User: How does a nanobody grip a site where greasy side chains on a helix and nearby loops lie among many acidic ones? The target is G patch domain-containing protein 11-like from Rhagoletis pomonella.

Target: ADERFAIGALKRCQLTCETIDVENGIKEPELSWFWPERESNLSEEANEAPEDIAIADDISDEEEFTPIEKLEMLTSYLRTSYKFCFWCGVHYKDQEDMSTNCPGEARDDH

Starting nanobody: QVQLQESGGGLVQAGGSLRLSCAASGSNLRYSAMGWYRQAPGKEREFVAAIRAFHPTEYADSVKGRFTISRDNAKNTVYLQMNSLKPEDTAVYYCAVGRLSLDNVEYWGQGTQVTVSS

In silico complex, binder last:
């Protein structure tokens, strides 16, 4: 049950993260799964890139973390990078504003 | 299995500085929580500093402003820069690793002695 919730929340958080990252000029996600999966990414065959080294380094990141862990990492990224709380849905002005007005980091704090 | 090797401890006079290192092997710890605890004789082990992915660094009040934690992901190593050392900083310092936080430490180092003389 908790894992099912985390999978759904993670998908929504990924959309939010991409939106905010792009608005702030970010062109690639910090980790591949920070943004929503693309259908072309699942296909993979035609876009087998220049075969060089860079691709191999990213593949294992998605396999290391459970959906619950990914959600925790991604929500923390948004708080630290943008003072944005996914659970509140609020962009806070600064760290003091967030510390004062956000109930906490976790979903259960909300 | 992760193994942790601390180094950099020793004897230093009050007001001096030391830099502790904790090199990890056996796993990529780029997104793991890493940190330092210390234990003086006859006292409980206490938190000193932590570094977590996508979080601000954290410090115990007693060391804030004097100690700095950092990490080098290419070397899989965490550091503790200790400045303005005081005799009460004397302790065995332990490296700690956890999954995403240090609420449940998964791996401890063997410890390195830091002794601050007056």
């Amino acid at each position: 049950a908790d894992e099912r919730f985390a999978i759904g929340a993670l998908k929504r958080c990924q959309l939010t993260c991409e939106t905010i990252d792009v608005e702030n000029g970010i062109k690639e996600p910090e980790l591949s799964w920070f943004w929503p999966e693309r259908e072309s990414n699942l296909s993979e065959e035609a876009n087998e890139a220049p075969e060089d080294i860079a691709i191999a380094d990213d593949i294992s990141d998605e396999e290391e973390f459970t959906p619950i862990e990914k959600l925790e990492m991604l929500t923390s990224y948004l708080r630290t990078s943008y003072k944005f709380c996914f659970w509140c849905g609020v962009h806070y002005k600064d760290q003091e504003d967030m510390s004062t007005n956000c109930p906490g980091e976790a979903r259960d704090d909300h | 299995q992760v193994q942790l090797q601390e180094s950099g401890g020793g004897l230093v006079q009050a007001g001096g500085s030391l830099r502790l290192s904790c090199a990890a092997s056996g796993s990529n710890l780029r997104y793991s929580a890493m940190g330092w605890y210390r234990q003086a004789p006859g006292k409980e082990r206490e938190f000193v500093a932590a570094i977590r992915a996508f979080h601000p660094t954290e410090y115990a009040d007693s060391v804030k402003g004097r100690f700095t934690i950092s990490r080098d992901n290419a070397k899989n190593t965490v550091y503790l820069q200790m400045n303005s050392l005081k005799p009460e900083d004397t302790a065995v310092y332990y490296c700690a690793v956890g999954r995403l936080s240090l609420d449940n430490v998964e791996y401890w180092g063997q410890g390195t002695q830091v002794t601050v003389s007056s």

Advisor: It has to cover nonpolar surface without stranding charges away from water. All structures and outcomes here are computed, not measured. Numbering is sequential along each chain, not by an antibody scheme. Each trial mutates the parent, the best binder so far.

User: Binder Tyr31 contacts target Leu31, Phe65 and Met73; Phe54 nestles among target Glu30, Phe34, Met73, Ser76 and Tyr77; His55 hydrogen-bonds to that serine. Would I regret ordering arginine, histidine and asparagine in their respective places?

Advisor: Probably; predicted binding gets far worse. No reliable pose emerges, perhaps because nonpolar packing is lost.

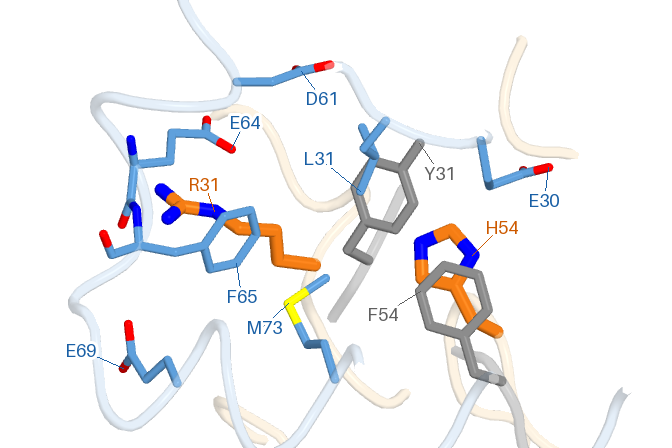
Histidine and arginine in place of Phe54 and Tyr31, overlaid on the parent near target Leu31 and Met73 (old side chains gray, new orange, target blue). Each close-up shows one of several predicted models, with close polar atoms joined by dashes; a bond that most other predictions lack is treated as absent in the text.

User: Does lysine in place of Ser27, which has no steady contact, give better predicted affinity?

Advisor: No, about equal. The lysine finds no lasting partner either, so the parent stays.

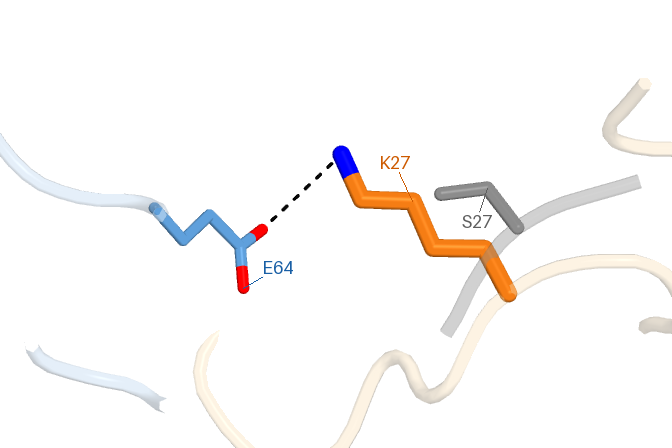
Lysine in place of Ser27, near target Glu64.

User: Tell me whether serine in place of Phe54, the ring against target Phe34 and Tyr77, improves affinity.

Advisor: No, predicted affinity drops sharply, with no dependable pose. This lone mutation suggests the ring is an anchor that a small hydroxyl cannot replace.

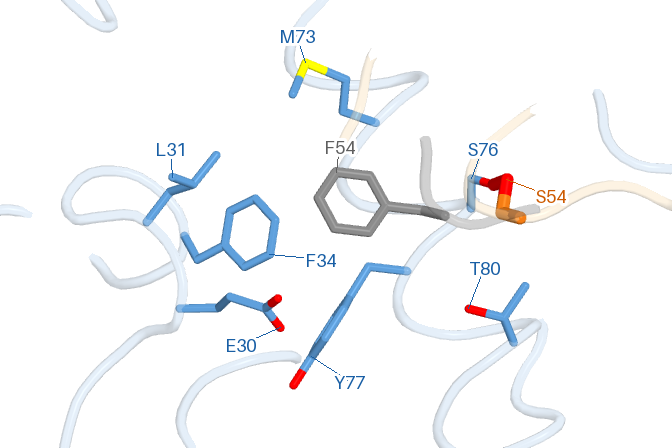
Serine in place of Phe54, near target Phe34 and Tyr77.

User: Binder Arg99 salt-bridges target Glu69. Identify the impact of asparagine there, with tryptophan and leucine in place of the packing residues Tyr31 and Phe54.

Advisor: Modelled binding strength decreases greatly, and placement is uncertain. Both shape fit and charge pairing may suffer.

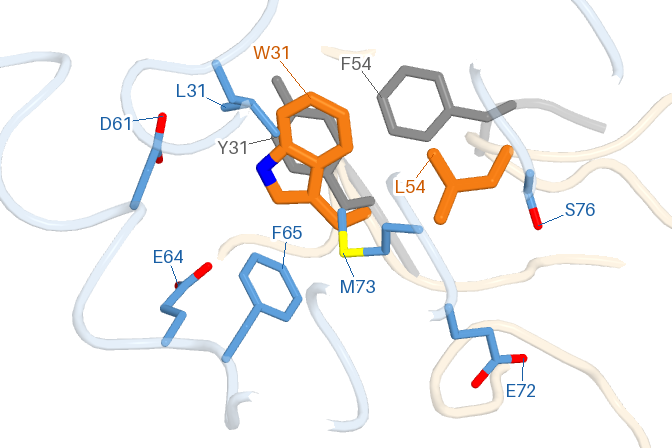
Leucine and tryptophan in place of Phe54 and Tyr31, overlaid near target Phe65 and Met73.

User: At those same contacts, would I regret valine, leucine and methionine in place of Tyr31, Phe54 and Arg99?

Advisor: Probably; computed binding is far worse, without a settled pose. Hydrophobicity alone seems insufficient.

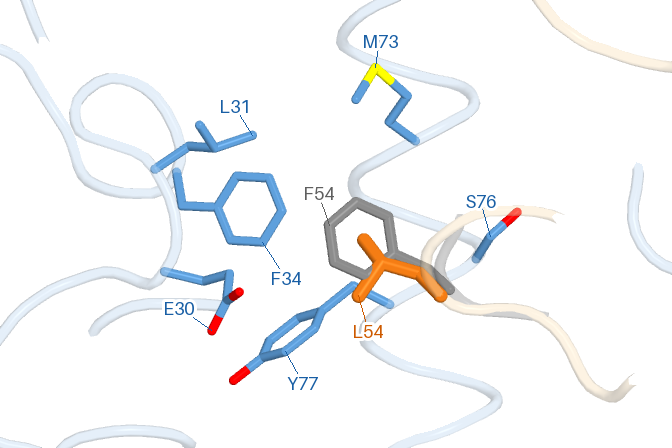
Leucine in place of Phe54, overlaid near target Phe34 and Tyr77.

User: Do aspartate and tyrosine in place of Tyr31 and Phe54, both touching target Met73, give better affinity?

Advisor: No, much poorer predicted affinity, and no trustworthy pose. Aspartate may be repelled, or the added hydroxyl may fit badly.

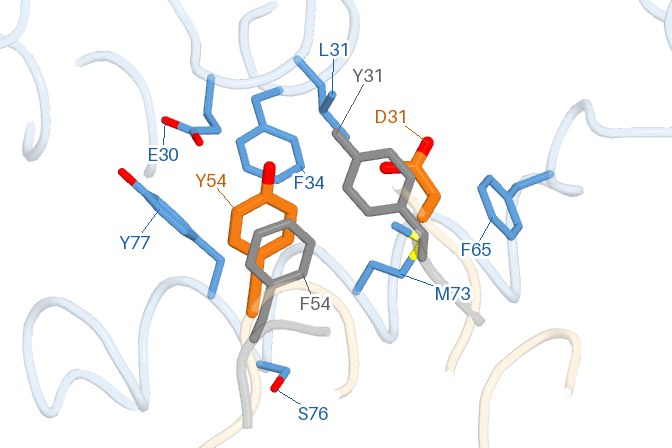
Tyrosine and aspartate in place of Phe54 and Tyr31, near target Phe34 and Phe65.

User: Tell me whether lysine, leucine and asparagine in place of Ser27, Tyr31 and Ser32 improve affinity. Only the tyrosine has steady contacts, on the nonpolar patch.

Advisor: Yes, predicted affinity improves, and this becomes the parent. Binder Leu31 keeps target Leu31, Phe65 and Met73 covered; binder Asn32 grazes that phenylalanine, and binder Leu100 now packs against it. Leucine may fit more snugly, though its effect is not isolated. Binder Lys27 remains unpaired.

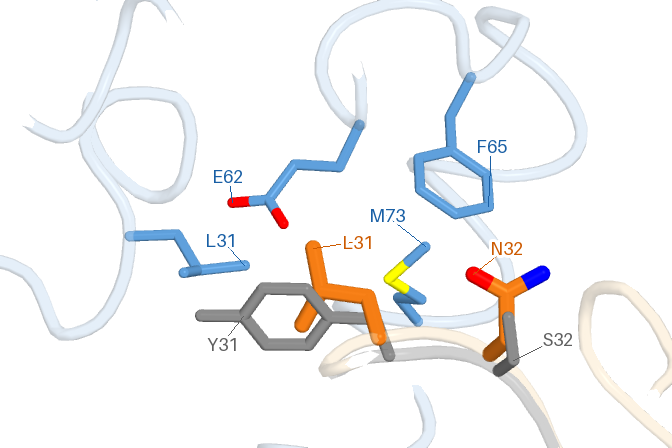
Leucine and asparagine in place of Tyr31 and Ser32, near target Phe65 and Met73.

User: Binder Arg30 pairs with target Glu62, while binder Leu31 and Leu100 cover target Phe65 and Met73. Identify the impact of histidine, arginine and aspartate in their respective places.

Advisor: Predicted binding strength falls steeply, leaving the pose unresolved. Burying charges and losing a salt bridge are plausible costs.

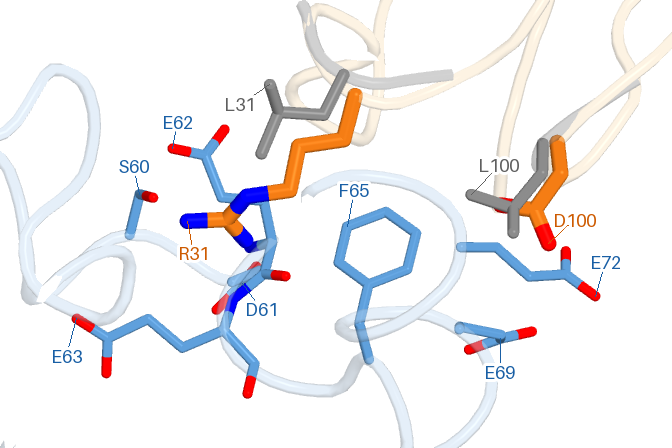
Arginine and aspartate in place of binder Leu31 and Leu100, overlaid near target Phe65 and Glu69.

User: Would I regret valine, phenylalanine and lysine in place of Phe54, His55 and Leu100? The histidine hydrogen-bonds to target Ser76 and Glu105; the others touch target Met73.

Advisor: Probably; modelled binding gets far worse, with no convincing arrangement. Lost packing and hydrogen bonds could both contribute.

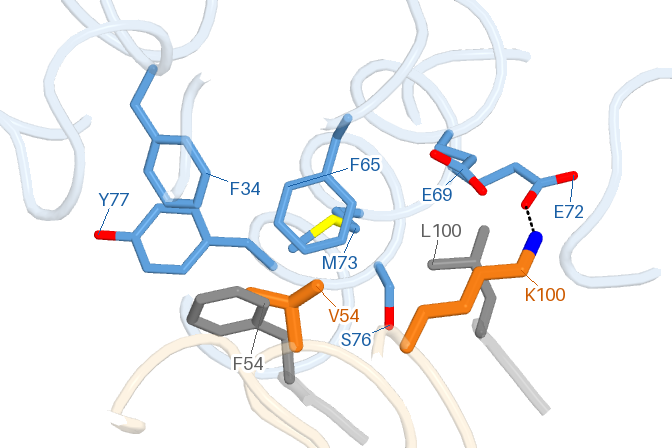
Valine and lysine in place of Phe54 and Leu100, near target Phe34 and Met73.

User: Binder Asn28 brushes target Ser60 and Glu62. Does glutamate there, with glutamine and tyrosine in place of the packed Phe54 and salt-bridged Arg99, give better affinity?

Advisor: No, far poorer computed affinity, and no clear pose. A more negative binder lacking its apparent anchor probably suits this acidic site badly.

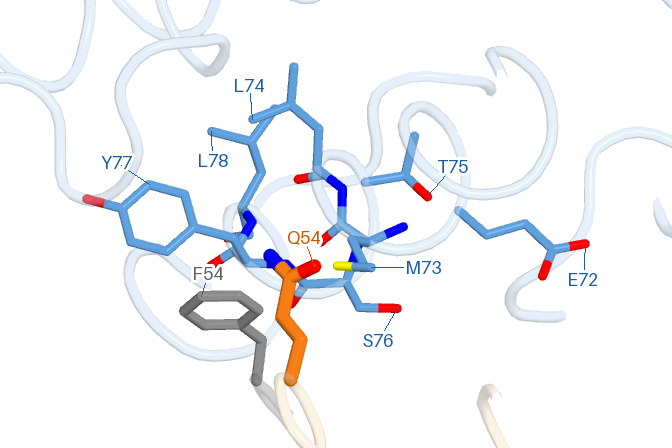
Glutamine in place of Phe54, overlaid near target Met73 and Tyr77.

User: Tell me whether tyrosine in place of Leu100, which contacts target Phe65, Glu69, Glu72 and Met73, improves affinity.

Advisor: Yes, predicted affinity improves, and tyrosine is carried forward. It touches only target Glu72 and Met73, and binder His55 loses its bond to target Ser76, so the contacts do not explain the gain.

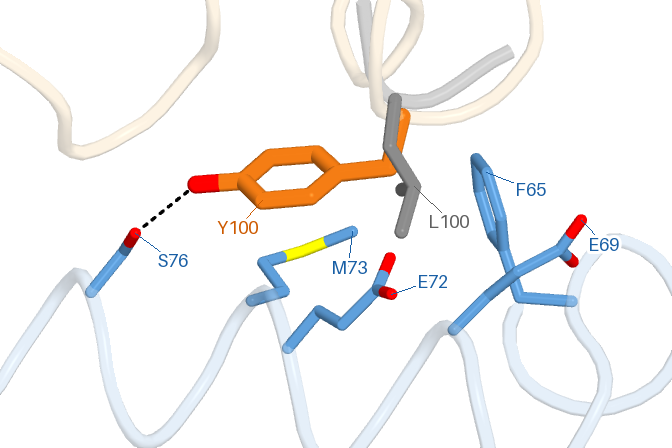
Tyrosine in place of Leu100, near target Glu72 and Met73.

User: Identify the impact of lysine, asparagine and arginine in place of Arg52, Arg99 and Tyr100. The old arginines pair with target Glu105 and Glu69; the tyrosine lies against the helix.

Advisor: Expected binding strength decreases greatly, with no reliable placement. Disturbing established salt bridges may be responsible.

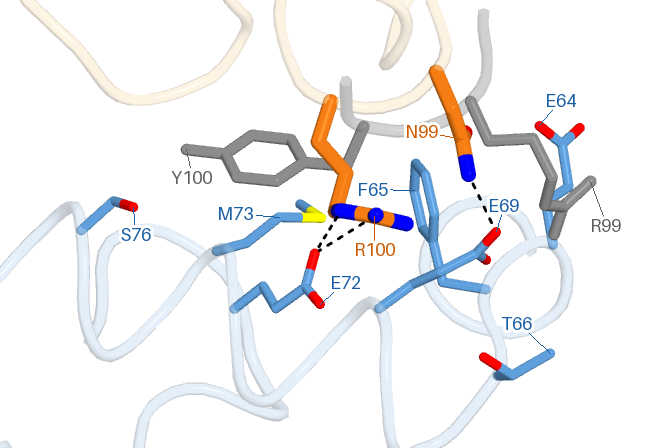
Arginine and asparagine in place of Tyr100 and Arg99, near target Glu69 and Glu72.

User: Would I regret tryptophan, leucine and lysine in place of binder Leu31, Phe54 and Arg99? The first two cover nonpolar surface; the arginine holds target Glu69 and the Glu64 backbone.

Advisor: Probably; predicted binding is far worse and the pose uncertain. Preserving greasiness and charge apparently cannot make up for altered shape.

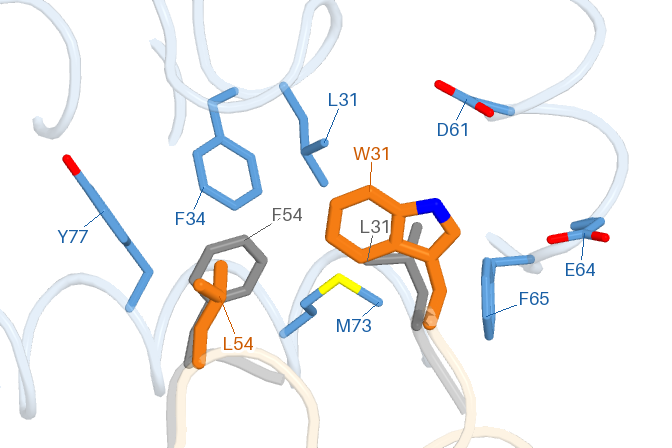
Leucine and tryptophan in place of binder Phe54 and Leu31, overlaid near target Phe34 and Phe65.

User: Does lysine in place of His55, which hydrogen-bonds to target Glu105, give better affinity?

Advisor: No, poorer predicted affinity. Yet lysine touches target Ser76 and salt-bridges Glu105, while binder Arg52 pairs with target Glu72. These contacts leave the decline unexplained; stripping water from the charges may cost too much.

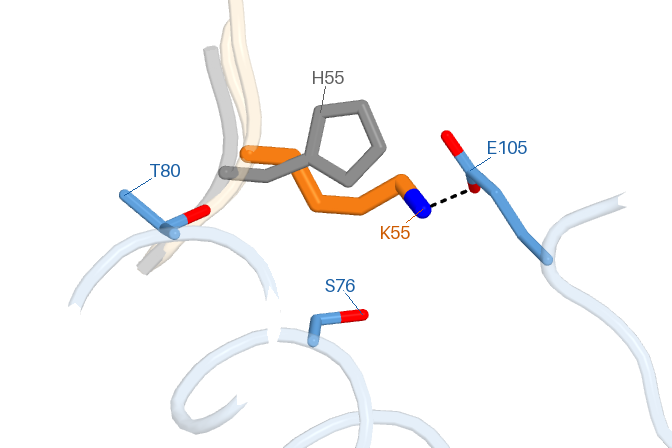
Lysine in place of His55, near target Ser76 and Glu105.

User: Tell me whether asparagine and arginine in place of Tyr100 and Glu106 improve affinity. The tyrosine contacts target Glu72 and Met73; the glutamate has no steady partner.

Advisor: Yes, computed affinity improves, making this the parent. Binder Asn100 hydrogen-bonds to target Glu72 and contacts Phe65, Glu69 and Met73, while binder Arg106 salt-bridges target Glu63. Binder Asn28 and Asn32 gain hydrogen bonds to the acidic loop, though binder Leu31 leaves target Met73. Better polar matching is plausible, with credit unresolved between the mutations.

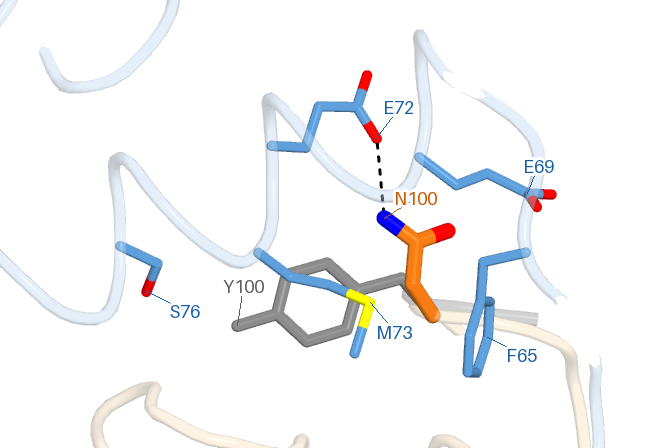
Asparagine in place of Tyr100, near target Glu69 and Glu72.

User: Identify the impact of arginine in place of both Lys27 and Asn28, plus isoleucine in place of Arg30. They engage target Glu63, Asp61 and Glu62, respectively.

Advisor: Predicted binding strength decreases sharply, with no settled pose. Specific pairings may matter more than overall positive charge.

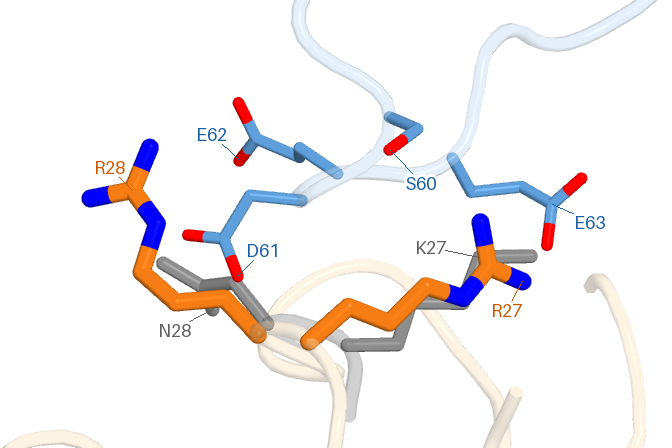
Arginines in place of Lys27 and Asn28, overlaid near target Asp61 and Glu63.

User: Would I regret methionine in place of Arg106, the partner of target Glu63?

Advisor: Probably; modelled binding gets worse. Methionine makes no steady contact, binder Asn28 loses its backbone pairing with target Asp61, and binder Arg30 its bridge to target Glu62. The arginine seems to steady the grip on this loop.

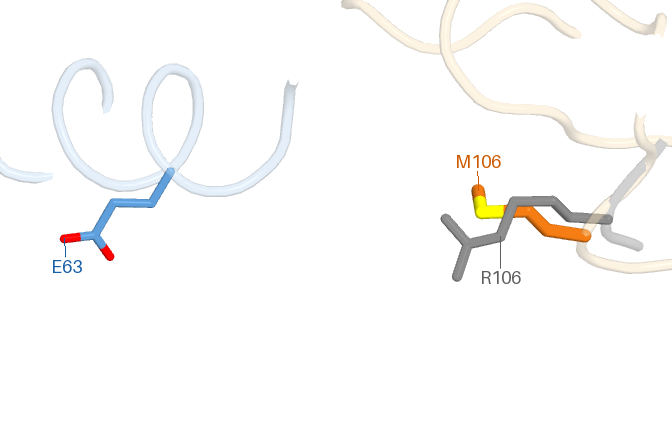
Methionine in place of Arg106, near target Glu63.

User: Do serine, tryptophan and arginine in place of Arg30, Arg52 and Phe54 give better affinity? These respectively pair with target Glu62, graze Glu105 and pack against Phe34 and Tyr77.

Advisor: No, far poorer predicted affinity, without a credible pose. Likely causes include a lost salt bridge and a charge amid nonpolar residues.

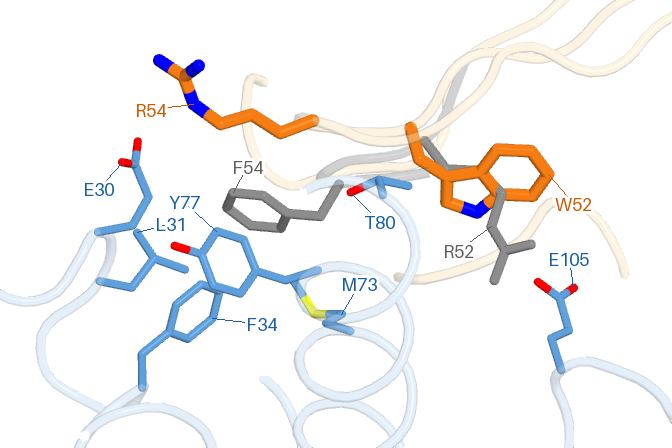
Arginine and tryptophan in place of Phe54 and Arg52, overlaid near target Phe34 and Glu105.

User: Which design comes out best, and what does this target want?

Advisor: The best carries Lys27, Leu31, Asn32, Asn100 and Arg106. Its interface is confidently modelled, and its predicted binding is far better than at the start.

Final nanobody: QVQLQESGGGLVQAGGSLRLSCAASGKNLRLNAMGWYRQAPGKEREFVAAIRAFHPTEYADSVKGRFTISRDNAKNTVYLQMNSLKPEDTAVYYCAVGRNSLDNVRYWGQGTQVTVSS

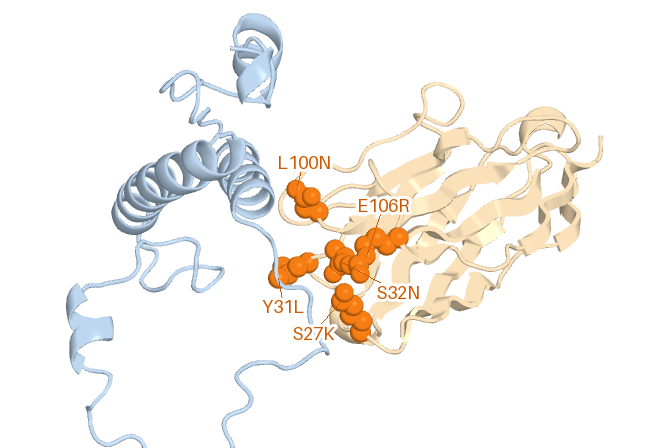
The final complex, with target pale blue, binder pale orange and changed side chains as orange spheres.

The predictions favor a nonpolar core: binder Phe54 against target Leu31, Phe34 and Tyr77, and leucine at binder position 31 against target Leu31 and Phe65. Around it they favor well-placed positive charges, with binder Lys27, Arg30, Arg99 and Arg106 meeting target Glu62, Glu63 and Glu69. Binder Asn28, Asn32, His55 and Asn100 supply hydrogen bonds, although position 100 also accepts tyrosine.

Single mutations argue against serine at binder position 54, lysine at 55 and methionine at 106. Other replacements of Phe54, charges at 31 or 100, and loss of Arg99 also accompany poor predicted binding, but only in combinations, so those warnings are less certain.